Seventeen-residue patches and single side chains: reading edits to an antibody Fv against a HigA2-like protein(That title line is wrong; please disregard it. The document starts here.)

Reading edits to an antibody Fv against a HigA2-like helix-turn-helix protein

The target is a HigA2-like helix-turn-helix domain-containing protein from Nocardia, and the binder is an antibody Fv, a heavy and a light variable domain.

Target sequence: MSALDLKVRLQFATAIWDRISELELSGVEAAARLGCGSTEITRIKQQKVEGFSVSKLCEWAEKLRLDVDVVFTGPSTDAHAERRHA

Starting Fv, heavy then light: VH: EVQLVQSGAEVKKPGDSLKISCKGSGYDVTKHFIGWVRQKPGKGLEWMGIIRPGNSNTRYSPSSLGQVSISVDKSISTAYLQWSSLKASDTAMYYCARPKGNDPRRLYRSPLKYWGQGTLVTVSS VL: QSVLTQPPSVSAAPGQKVTISCSGSNSNIGSNDVSWYQQLPETAPKLLIYENKYRPSGIPDRFSGSKSGTSATLGITGLQTGDEADYYCGTGDSSLKAMVFGTGTKVTVL

Predicted structure:
């Protein structure tokens, strides 16, 4: 999984969790609305996104009526720093 | 648990002033709207208005504007509905109600999830 | 005052289904989500349905909601004597910039 793919998933999970909280959905209510189990809601809260495709996260964002715009900020201005590590 | 506890029943005469209260607990009162709904005897529900305690953003129904005042005392988690001069037509059950969720953009569009027990106000000569 | 019209009453035998209509306009049901409320005798209203069709936790699935155009419908299946109550639809109205409620429907279990 690329660093960009992971970054996108984490941003979606954060926005989805914030929206669930904003709508005051219980875990059961959120699971029912997204068509998933309560385990998936817990994973979203904990930012454990390895099991969710970007496509699935987009679908969930739409069910929560999130407005999403994609913005490209241009080329990287610093040399792409190696994220460490071991 | 979320609770809304209202002040007790009132028997008043036309021209009297009145301030009834709704104390919220079990949630952060400063982050949620709180509104008022009235129900005249034998009639349906009528939305009166809503306030966001954090910034005192307030919206009244057209029929309530200029007739009542909605306010909040954040320090004691209490919302108020206040008349300066009651009329006989103000006889009704008054409910406070808190919307589901806390989206600040929704103001009057969110469903009312939590309700107080009601305050009966009787205004008669 | 109410801009949302409901039938004044509906009735059915226990175990049957009733439906309650709520008729509005483009400025309310047509552009905003609908909620439904149950008011048992001598009690505060209780939220049954929000955002047209979702149930809060604790509401049994025999209560259902739907919306089409400028109308909304509450369905109650498996009717029980404990369902005798007044039922109200509610929604935002973008023209009034206020929440509005329907005229109310009394459900009677025969």
């Amino acid at each position: 999984m690329s660093a960009l793919d992971l970054k996108v998933r984490l941003q979606f999970a954060t926005a989805i969790w914030d929206r669930i909280s904003e709508l005051e959905l219980s875990g059961v209510e959120a699971a029912a609305r997204l068509g998933c189990g309560s385990t998936e809601i817990t994973r979203i809260k904990q930012q454990k996104v390895e099991g969710f495709s970007v496509s699935k996260l987009c679908e969930w964002a739409e069910k929560l009526r999130l407005d999403v715009d994609v913005v490209f900020t241009g080329p990287s201005t610093d040399a792409h720093a190696e994220r460490r590590h071991a | 648990e979320v609770q809304l506890v209202q002040s007790g029943a009132e028997v008043k005469k036309p021209g009297d002033s009145l301030k009834i209260s709704c104390k919220g607990s079990g949630y952060d009162v400063t982050k949620h709207f709180i509104g008022w709904v009235r129900q005249k005897p034998g009639k349906g529900l009528e939305w009166m208005g809503i306030i966001r305690p954090g910034n005192s953003n307030t919206r009244y129904s057209p029929s309530s504007l200029g007739q009542v005042s909605i306010s909040v005392d954040k320090s004691i988690s209490t919302a108020y509905l206040q008349w300066s001069s009651l009329k006989a037509s103000d006889t009704a059950m008054y409910y406070c109600a808190r919307p589901k969720g806390n989206d600040p953009r929704r103001l009057y569009r969110s469903p009312l999830k939590y309700w107080g027990q009601g305050t009966l106000v009787t205004v008669s000569s | 005052q109410s801009v949302l019209t409901q039938p004044p009453s509906v009735s059915a035998a226990p175990g049957q289904k009733v439906t309650i209509s709520c008729s509005g306009s483009n400025s309310n049901i047509g552009s905003n989500d609908v909620s439904w409320y149950q008011q048992l005798p001598e009690t505060a209203p209780k939220l049954l349905i929000y955002e047209n069709k979702y149930r809060p936790s604790g509401i049994p699935d025999r209560f259902s909601g739907s919306k089409s155009g400028t109308s909304a419908t509450l369905g109650i299946t498996g009717l029980q004597t404990g369902d005798e109550a007044d039922y109200y639809c509610g929604t935002g109205d973008s023209s009034l910039k206020a929440m509005v409620f329907g005229t109310g429907t009394k459900v009677t279990v025969l």

Every structure and outcome here is computed, not measured: each effect comes from comparing how a structure prediction model scores the interface before and after an edit. Residues are numbered sequentially along each chain.

The first mutant carries heavy Arg105Gly + light Asp33Thr. Flagging this pair: probably much looser than the working design, by prediction. In the working design, heavy Arg105, in CDR-H3, forms a salt bridge with target Glu22, though it also sits near the like-charged target Arg19. Light Asp33, in CDR-L1, forms a salt bridge with target Arg65. Both edits remove a charge that has an opposite partner, which may be the cost. The mutant has no reliable modelled placement, so its new contacts can't be read, and the working design stays.

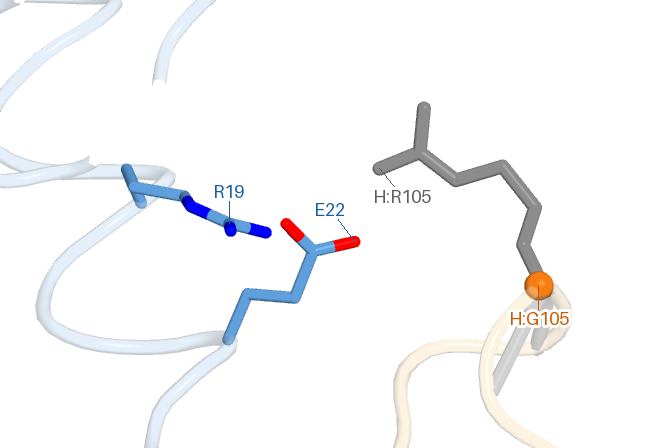
Heavy Arg105Gly laid onto the earlier pose, with the old side chain gray, the new one orange and target Arg19 and Glu22 blue. The close-ups each come from a single predicted structure, whose polar contacts are dashed; the text counts only contacts that most of the models share.

Next comes light Tyr50Ile + light Pro56Asn. Due to this pair, the predicted interaction is badly undermined. Light Tyr50, a framework residue, packs against target Leu25, while light Pro56, in CDR-L2, only grazes target Glu29. Isoleucine is still nonpolar but has no aromatic ring, so it may cover Leu25 less well. The model gives no dependable pose to check this, and the edits aren't separated. Neither is kept.

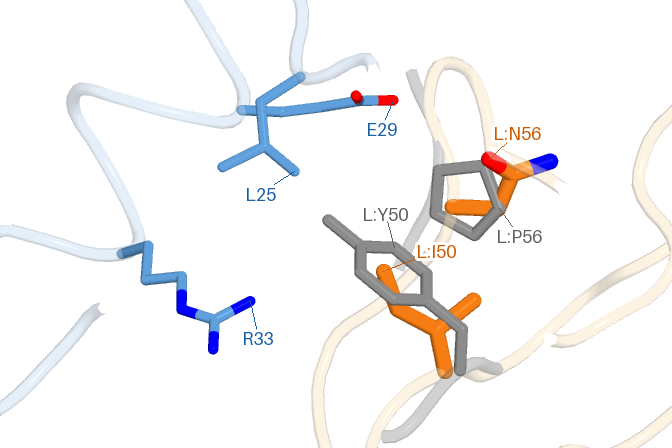
Light Tyr50Ile and Pro56Asn laid onto the earlier pose, near target Leu25, Glu29 and Arg33.

The following mutant combines heavy Arg98Tyr + heavy Gly101Arg. It is predicted to weaken binding greatly. Both residues lie in CDR-H3 and meet target Glu24: Arg98 through a salt bridge, Gly101 through a hydrogen bond from its own backbone. Tyrosine cannot replace arginine's positive charge, a plausible loss beside a glutamate. How Arg101 would sit is unclear, because the predicted arrangement is unreliable. The working design is unchanged.

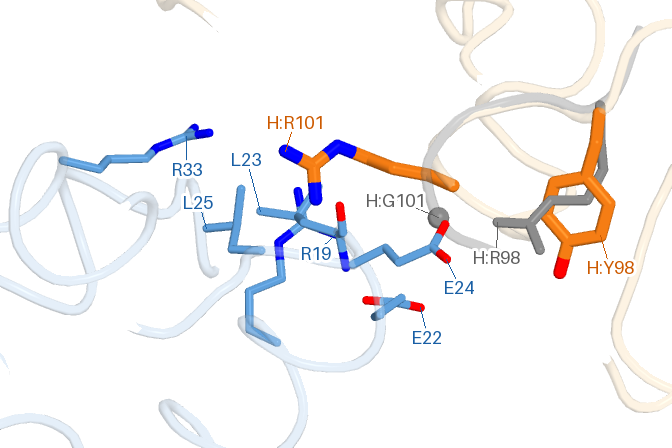
Heavy Gly101Arg and Arg98Tyr laid onto the earlier pose, with target Arg19, Glu22, Leu23, Glu24, Leu25 and Arg33.

Now take heavy Gly101Asn + light Arg55Trp. The pair likely disfavors complex formation strongly, according to the model. Heavy Gly101 again loses its minimal side chain, and any residue larger than glycine may crowd the backbone contact with target Glu24. Light Arg55, in CDR-L2, has only a marginal contact with target Glu29, so its role is harder to judge. With no trustworthy pose, the share of each edit stays open. Both are dropped.

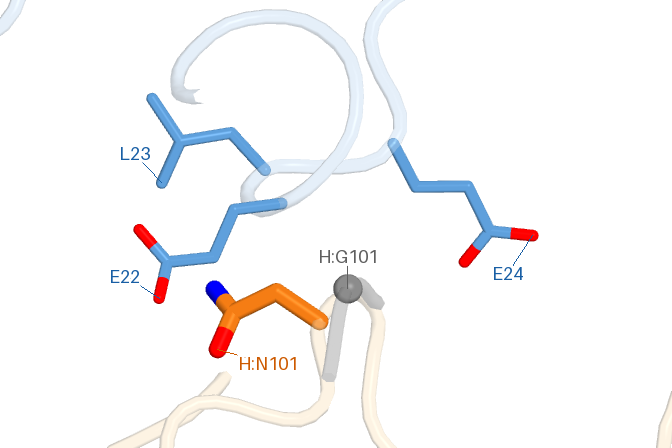
Heavy Gly101Asn laid onto the earlier pose, with target Glu22, Leu23 and Glu24.

The next mutant has heavy Asn102Ser + heavy Tyr114Trp. Flagging this pair: probably far looser than the working design, as predicted. Heavy Asn102 joins target Glu22 by a hydrogen bond between the two backbones, and heavy Tyr114 makes only slight contact with target Glu24. Both are in CDR-H3. A backbone bond doesn't depend directly on the side chain, so the known contacts don't explain so large a drop. The working design carries on without these edits.

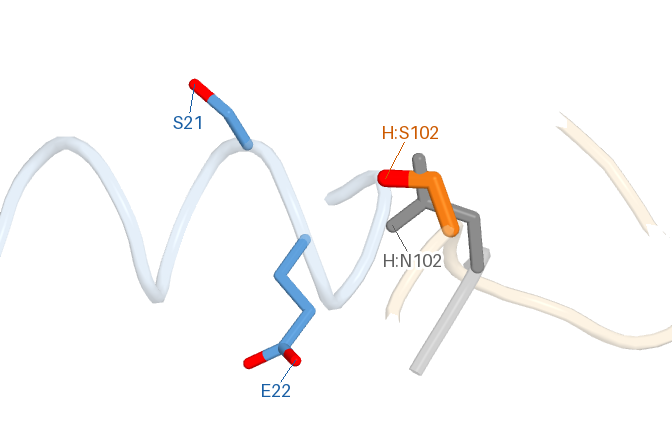
Heavy Asn102Ser beside target Ser21 and Glu22.

Light Tyr50Arg + light Tyr54Trp follows. Due to these edits, the predicted interaction is severely undermined. Light Tyr50 packs on target Leu25, and light Tyr54, in CDR-L2, packs on target Arg33. Arginine puts a charge where a ring had met a nonpolar leucine, which may suit that spot poorly. Tryptophan at 54 keeps an aromatic ring, but the pose is too uncertain to show what it does. Neither edit is carried forward.

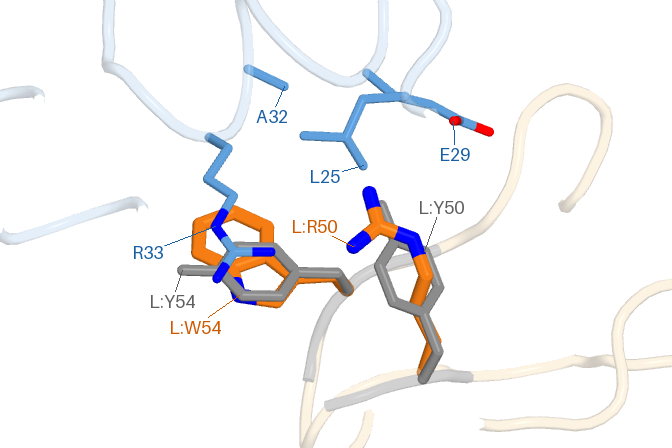
Light Tyr50Arg and Tyr54Trp laid onto the earlier pose, with target Leu25, Glu29, Ala32 and Arg33.

Consider heavy Lys100Phe + light Ser57Lys. Together they are predicted to weaken binding by a large margin. Heavy Lys100, in CDR-H3, has a side chain that hydrogen-bonds to the backbone of target Glu24, packs on that residue, and forms a salt bridge with target Glu29. Phenylalanine can supply neither the charge nor the hydrogen bond, a likely loss. Light Ser57, in CDR-L2, hydrogen-bonds to target Ser26 and Glu29; the fate of those bonds is unknown without a firm pose. The working design holds.

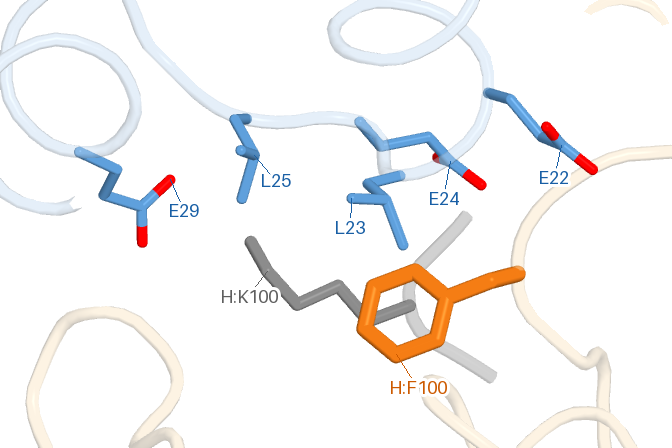
Heavy Lys100Phe near target Glu22, Leu23, Glu24, Leu25 and Glu29.

Heavy His32Tyr + heavy Asn102Arg is the next pair. It likely favors complex formation, the model predicts. Heavy Arg102 keeps the backbone hydrogen bond to target Glu22 and now packs on that residue too; its positive charge plausibly suits the glutamate. Heavy Tyr32, in CDR-H1, touches target Glu24 as lightly as histidine did. Heavy Lys100 loses its packing on Glu24, but the overall result is still better. Both edits enter the working design, though their separate effects are unknown.

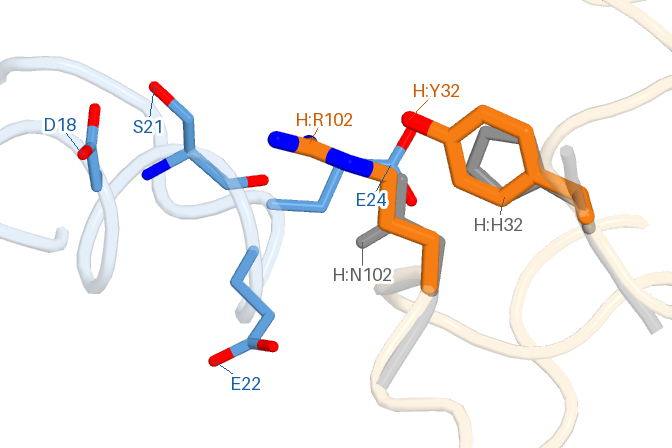
Heavy Asn102Arg and His32Tyr near target Asp18, Ser21, Glu22 and Glu24.

From there, the next mutant carries heavy Tyr32Phe + light Ser57Asp. Flagging this pair: probably tighter than the working design, by prediction. Heavy Phe32 now packs on target Glu24, where tyrosine only brushed it. Light Asp57 keeps its hydrogen bonds to target Ser26 and, through its own backbone, to target Glu29, but places a negative charge near Glu29. That repulsion would be expected to hurt, so the gain isn't explained at position 57. A salt bridge between heavy Arg105 and target Glu22 also appears. Both edits are kept.

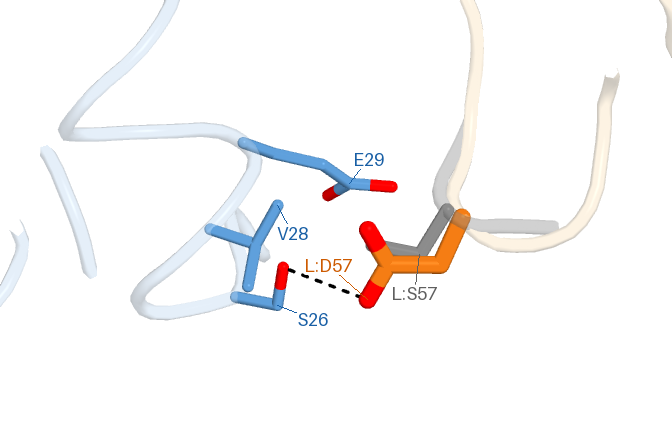
Light Ser57Asp with target Ser26, Val28 and Glu29.

Next are heavy Phe32Leu + light Asp33Val. Due to this pair, the predicted interaction is heavily undermined. Leucine gives up the ring that packs on target Glu24, and valine gives up the charge that pairs with target Arg65. The lost salt bridge is the plainer possible cause, but no settled pose exists to test it and the edits came together. The working design keeps Phe32 and Asp33.

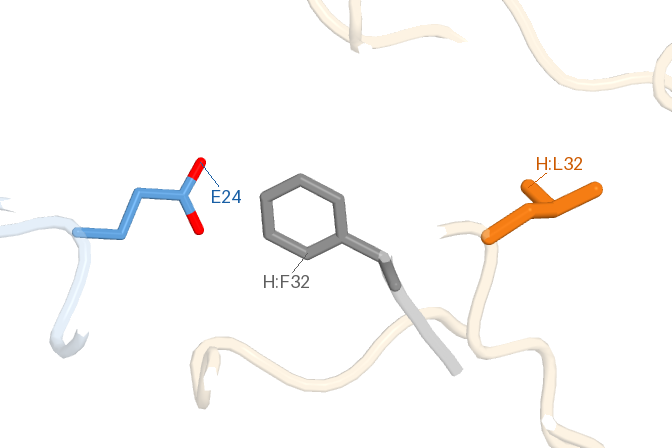
Heavy Phe32Leu laid onto the earlier pose, with target Glu24.

Heavy Lys100Asn + light Tyr50Leu comes next. It is predicted to weaken binding greatly. Asparagine is polar but uncharged, so it cannot keep the salt bridge with target Glu29, a likely penalty. Light Leu50 is nonpolar but lacks the ring that packs on target Leu25. The computed placement is not reliable enough to apportion the damage. Both edits are discarded.

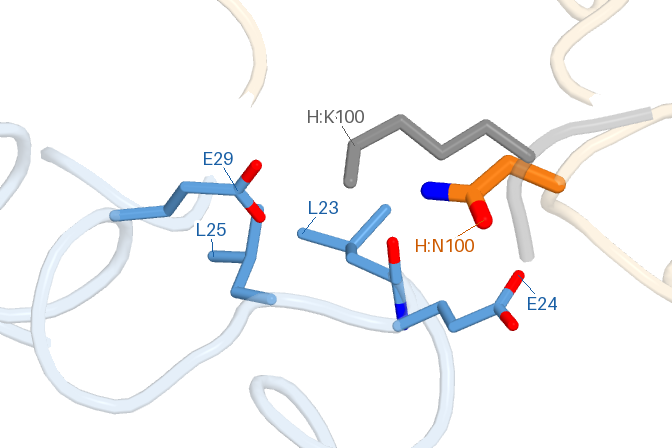
Heavy Lys100Asn laid onto the earlier pose, with target Leu23, Glu24, Leu25 and Glu29.

Another CDR-H3 mutant has heavy Asp103Leu + heavy Arg105Ile. The pair likely disfavors complex formation strongly, on the model's reading. Here the contacts are visible. Asp103 loses its salt bridge with target Arg19, Arg105 loses its own with target Glu22, and the new side chains barely reach Glu22. Replacing two paired charges with nonpolar groups is the likely problem. Heavy Arg102 gains packing on target Ser21 and light Tyr50 a hydrogen bond to target Glu29, but light Asp57 loses its backbone bond to Glu29. The working design stays put.

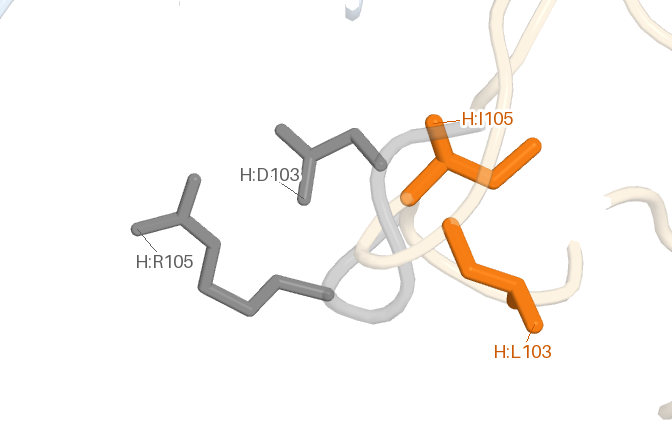
Heavy Asp103Leu and Arg105Ile, with the old binder laid onto the new pose and no target residue close enough to be drawn.

Heavy Lys100Arg + light Tyr50Trp makes gentler substitutions. Flagging this pair: probably much looser than the working design, as predicted. Yet heavy Arg100 keeps the salt bridge with target Glu29 and the hydrogen bond to the backbone of target Glu24, and adds one to that of target Leu23. Light Trp50 still packs on target Leu25. Elsewhere, the heavy Arg105 salt bridge with target Glu22 disappears, but the contacts don't convincingly explain so large a fall. Neither edit is retained.

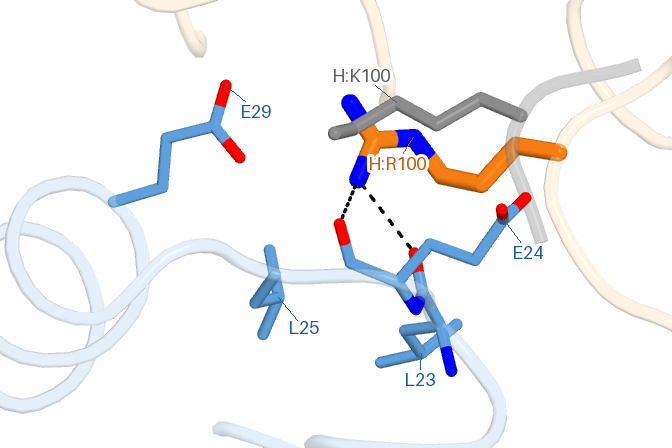
Heavy Lys100Arg with target Leu23, Glu24, Leu25 and Glu29.

The next mutant reverses course at two positions: heavy Arg102Ser + light Asp57Ser. Due to these edits, the predicted interaction is undermined, plainly but less drastically than in the previous mutant. Heavy Ser102 keeps the backbone bond to target Glu22 but loses the packing on it; a shorter, uncharged side chain may be the reason. Light Ser57 regains a hydrogen bond to target Glu29 and removes the like charge, so its contacts look no poorer. The working design keeps Arg102 and Asp57.

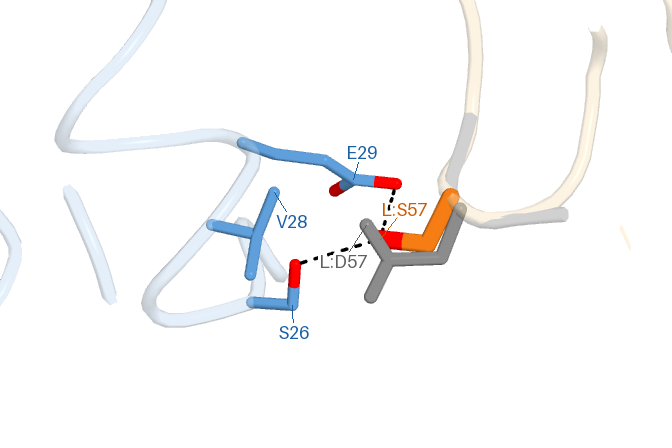
Light Asp57Ser with target Ser26, Val28 and Glu29.

Heavy Lys100Ile + heavy Tyr114Lys follows. It is predicted to weaken binding severely. Isoleucine cannot form the salt bridge with target Glu29 or the side-chain hydrogen bond to the backbone of target Glu24, which probably matters. Lysine at 114 might seem suited to nearby Glu24, but no dependable pose shows whether it reaches. The working design is untouched.

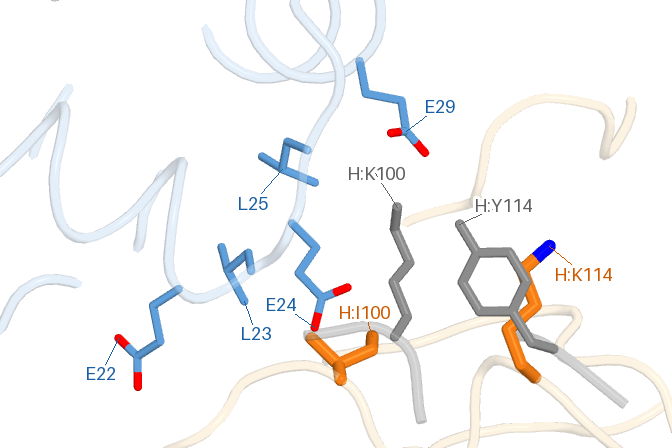
Heavy Lys100Ile and Tyr114Lys near target Glu22, Leu23, Glu24, Leu25 and Glu29.

Now heavy Pro104Arg + light Tyr54Trp. The pair likely favors complex formation, by prediction. Light Trp54 packs on target Ala32 as well as Arg33, and its larger aromatic surface may account for the wider contact. Heavy Arg104 has no stable contact with the target, where proline had only grazed Glu22, so its contribution is unclear. Both edits join the working design.

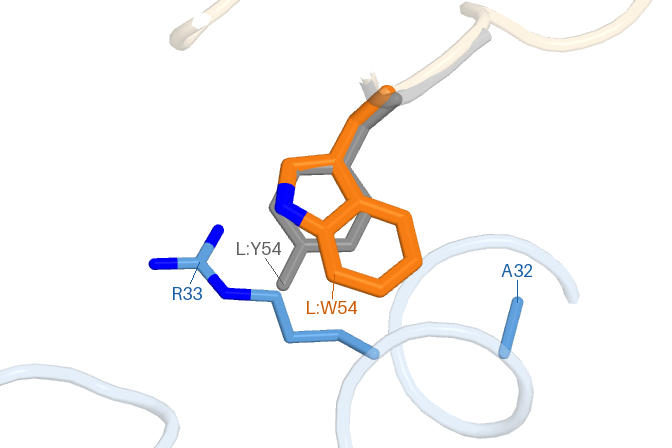
Light Tyr54Trp with target Ala32 and Arg33.

On that background comes light Asp33Glu + light Trp54Glu. Flagging this pair: probably far looser than the working design, as modelled. Light Glu33 preserves the salt bridge with target Arg65. Light Glu54, however, makes no lasting contact, so the packing on target Ala32 and Arg33 is gone, and light Glu51 loses its salt bridge with Arg65. Losing the large aromatic side chain is the clearest likely cause, though the edits aren't isolated. Both are rejected.

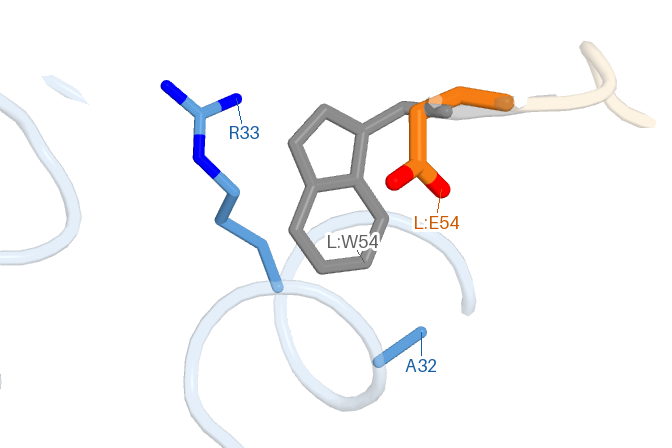
Light Trp54Glu with target Ala32 and Arg33.

The best design overall is therefore the one carrying heavy His32Phe, Asn102Arg and Pro104Arg with light Tyr54Trp and Ser57Asp. It is predicted to be far better than the starting Fv, with moderate confidence in its modelled interface.

Final design, heavy then light: VH: EVQLVQSGAEVKKPGDSLKISCKGSGYDVTKFFIGWVRQKPGKGLEWMGIIRPGNSNTRYSPSSLGQVSISVDKSISTAYLQWSSLKASDTAMYYCARPKGRDRRRLYRSPLKYWGQGTLVTVSS VL: QSVLTQPPSVSAAPGQKVTISCSGSNSNIGSNDVSWYQQLPETAPKLLIYENKWRPDGIPDRFSGSKSGTSATLGITGLQTGDEADYYCGTGDSSLKAMVFGTGTKVTVL

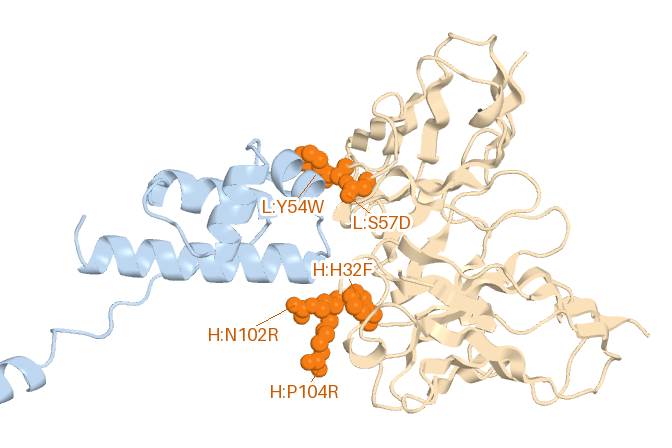
The whole final complex, target pale blue and binder pale orange, with the side chains that differ from the start as orange spheres.

What does this target want from a binder? The predictions favor a heavy chain that answers its acidic stretch, Glu22, Glu24 and Glu29, with positive charge. Keep Lys100: phenylalanine, asparagine, isoleucine and even arginine all came with large losses, though always alongside another edit. Keep Arg98 for Glu24, Gly101 for its backbone bond, and Asp103 for target Arg19. Arg105 is best left alone, although its salt bridge with Glu22 is absent from the final model. Arginine at 102 looks better than asparagine or serine, and an aromatic residue at 32, especially phenylalanine, looks useful.

On the light chain, the predictions favor acidic residues facing target Arg33 and Arg65: Asp33 and Glu51. They favor tyrosine at 50 over target Leu25, since isoleucine, leucine, arginine and tryptophan all appeared in much poorer mutants, and a broad aromatic, ideally tryptophan, at 54 over Ala32 and Arg33. Aspartate at 57 is supported by the ranking but not explained by its contacts. Avoid stripping charge from paired positions, adding bulk at Gly101, or putting a charged side chain at 50 or 54. Because every mutant combined two edits, these remain leads to test one at a time.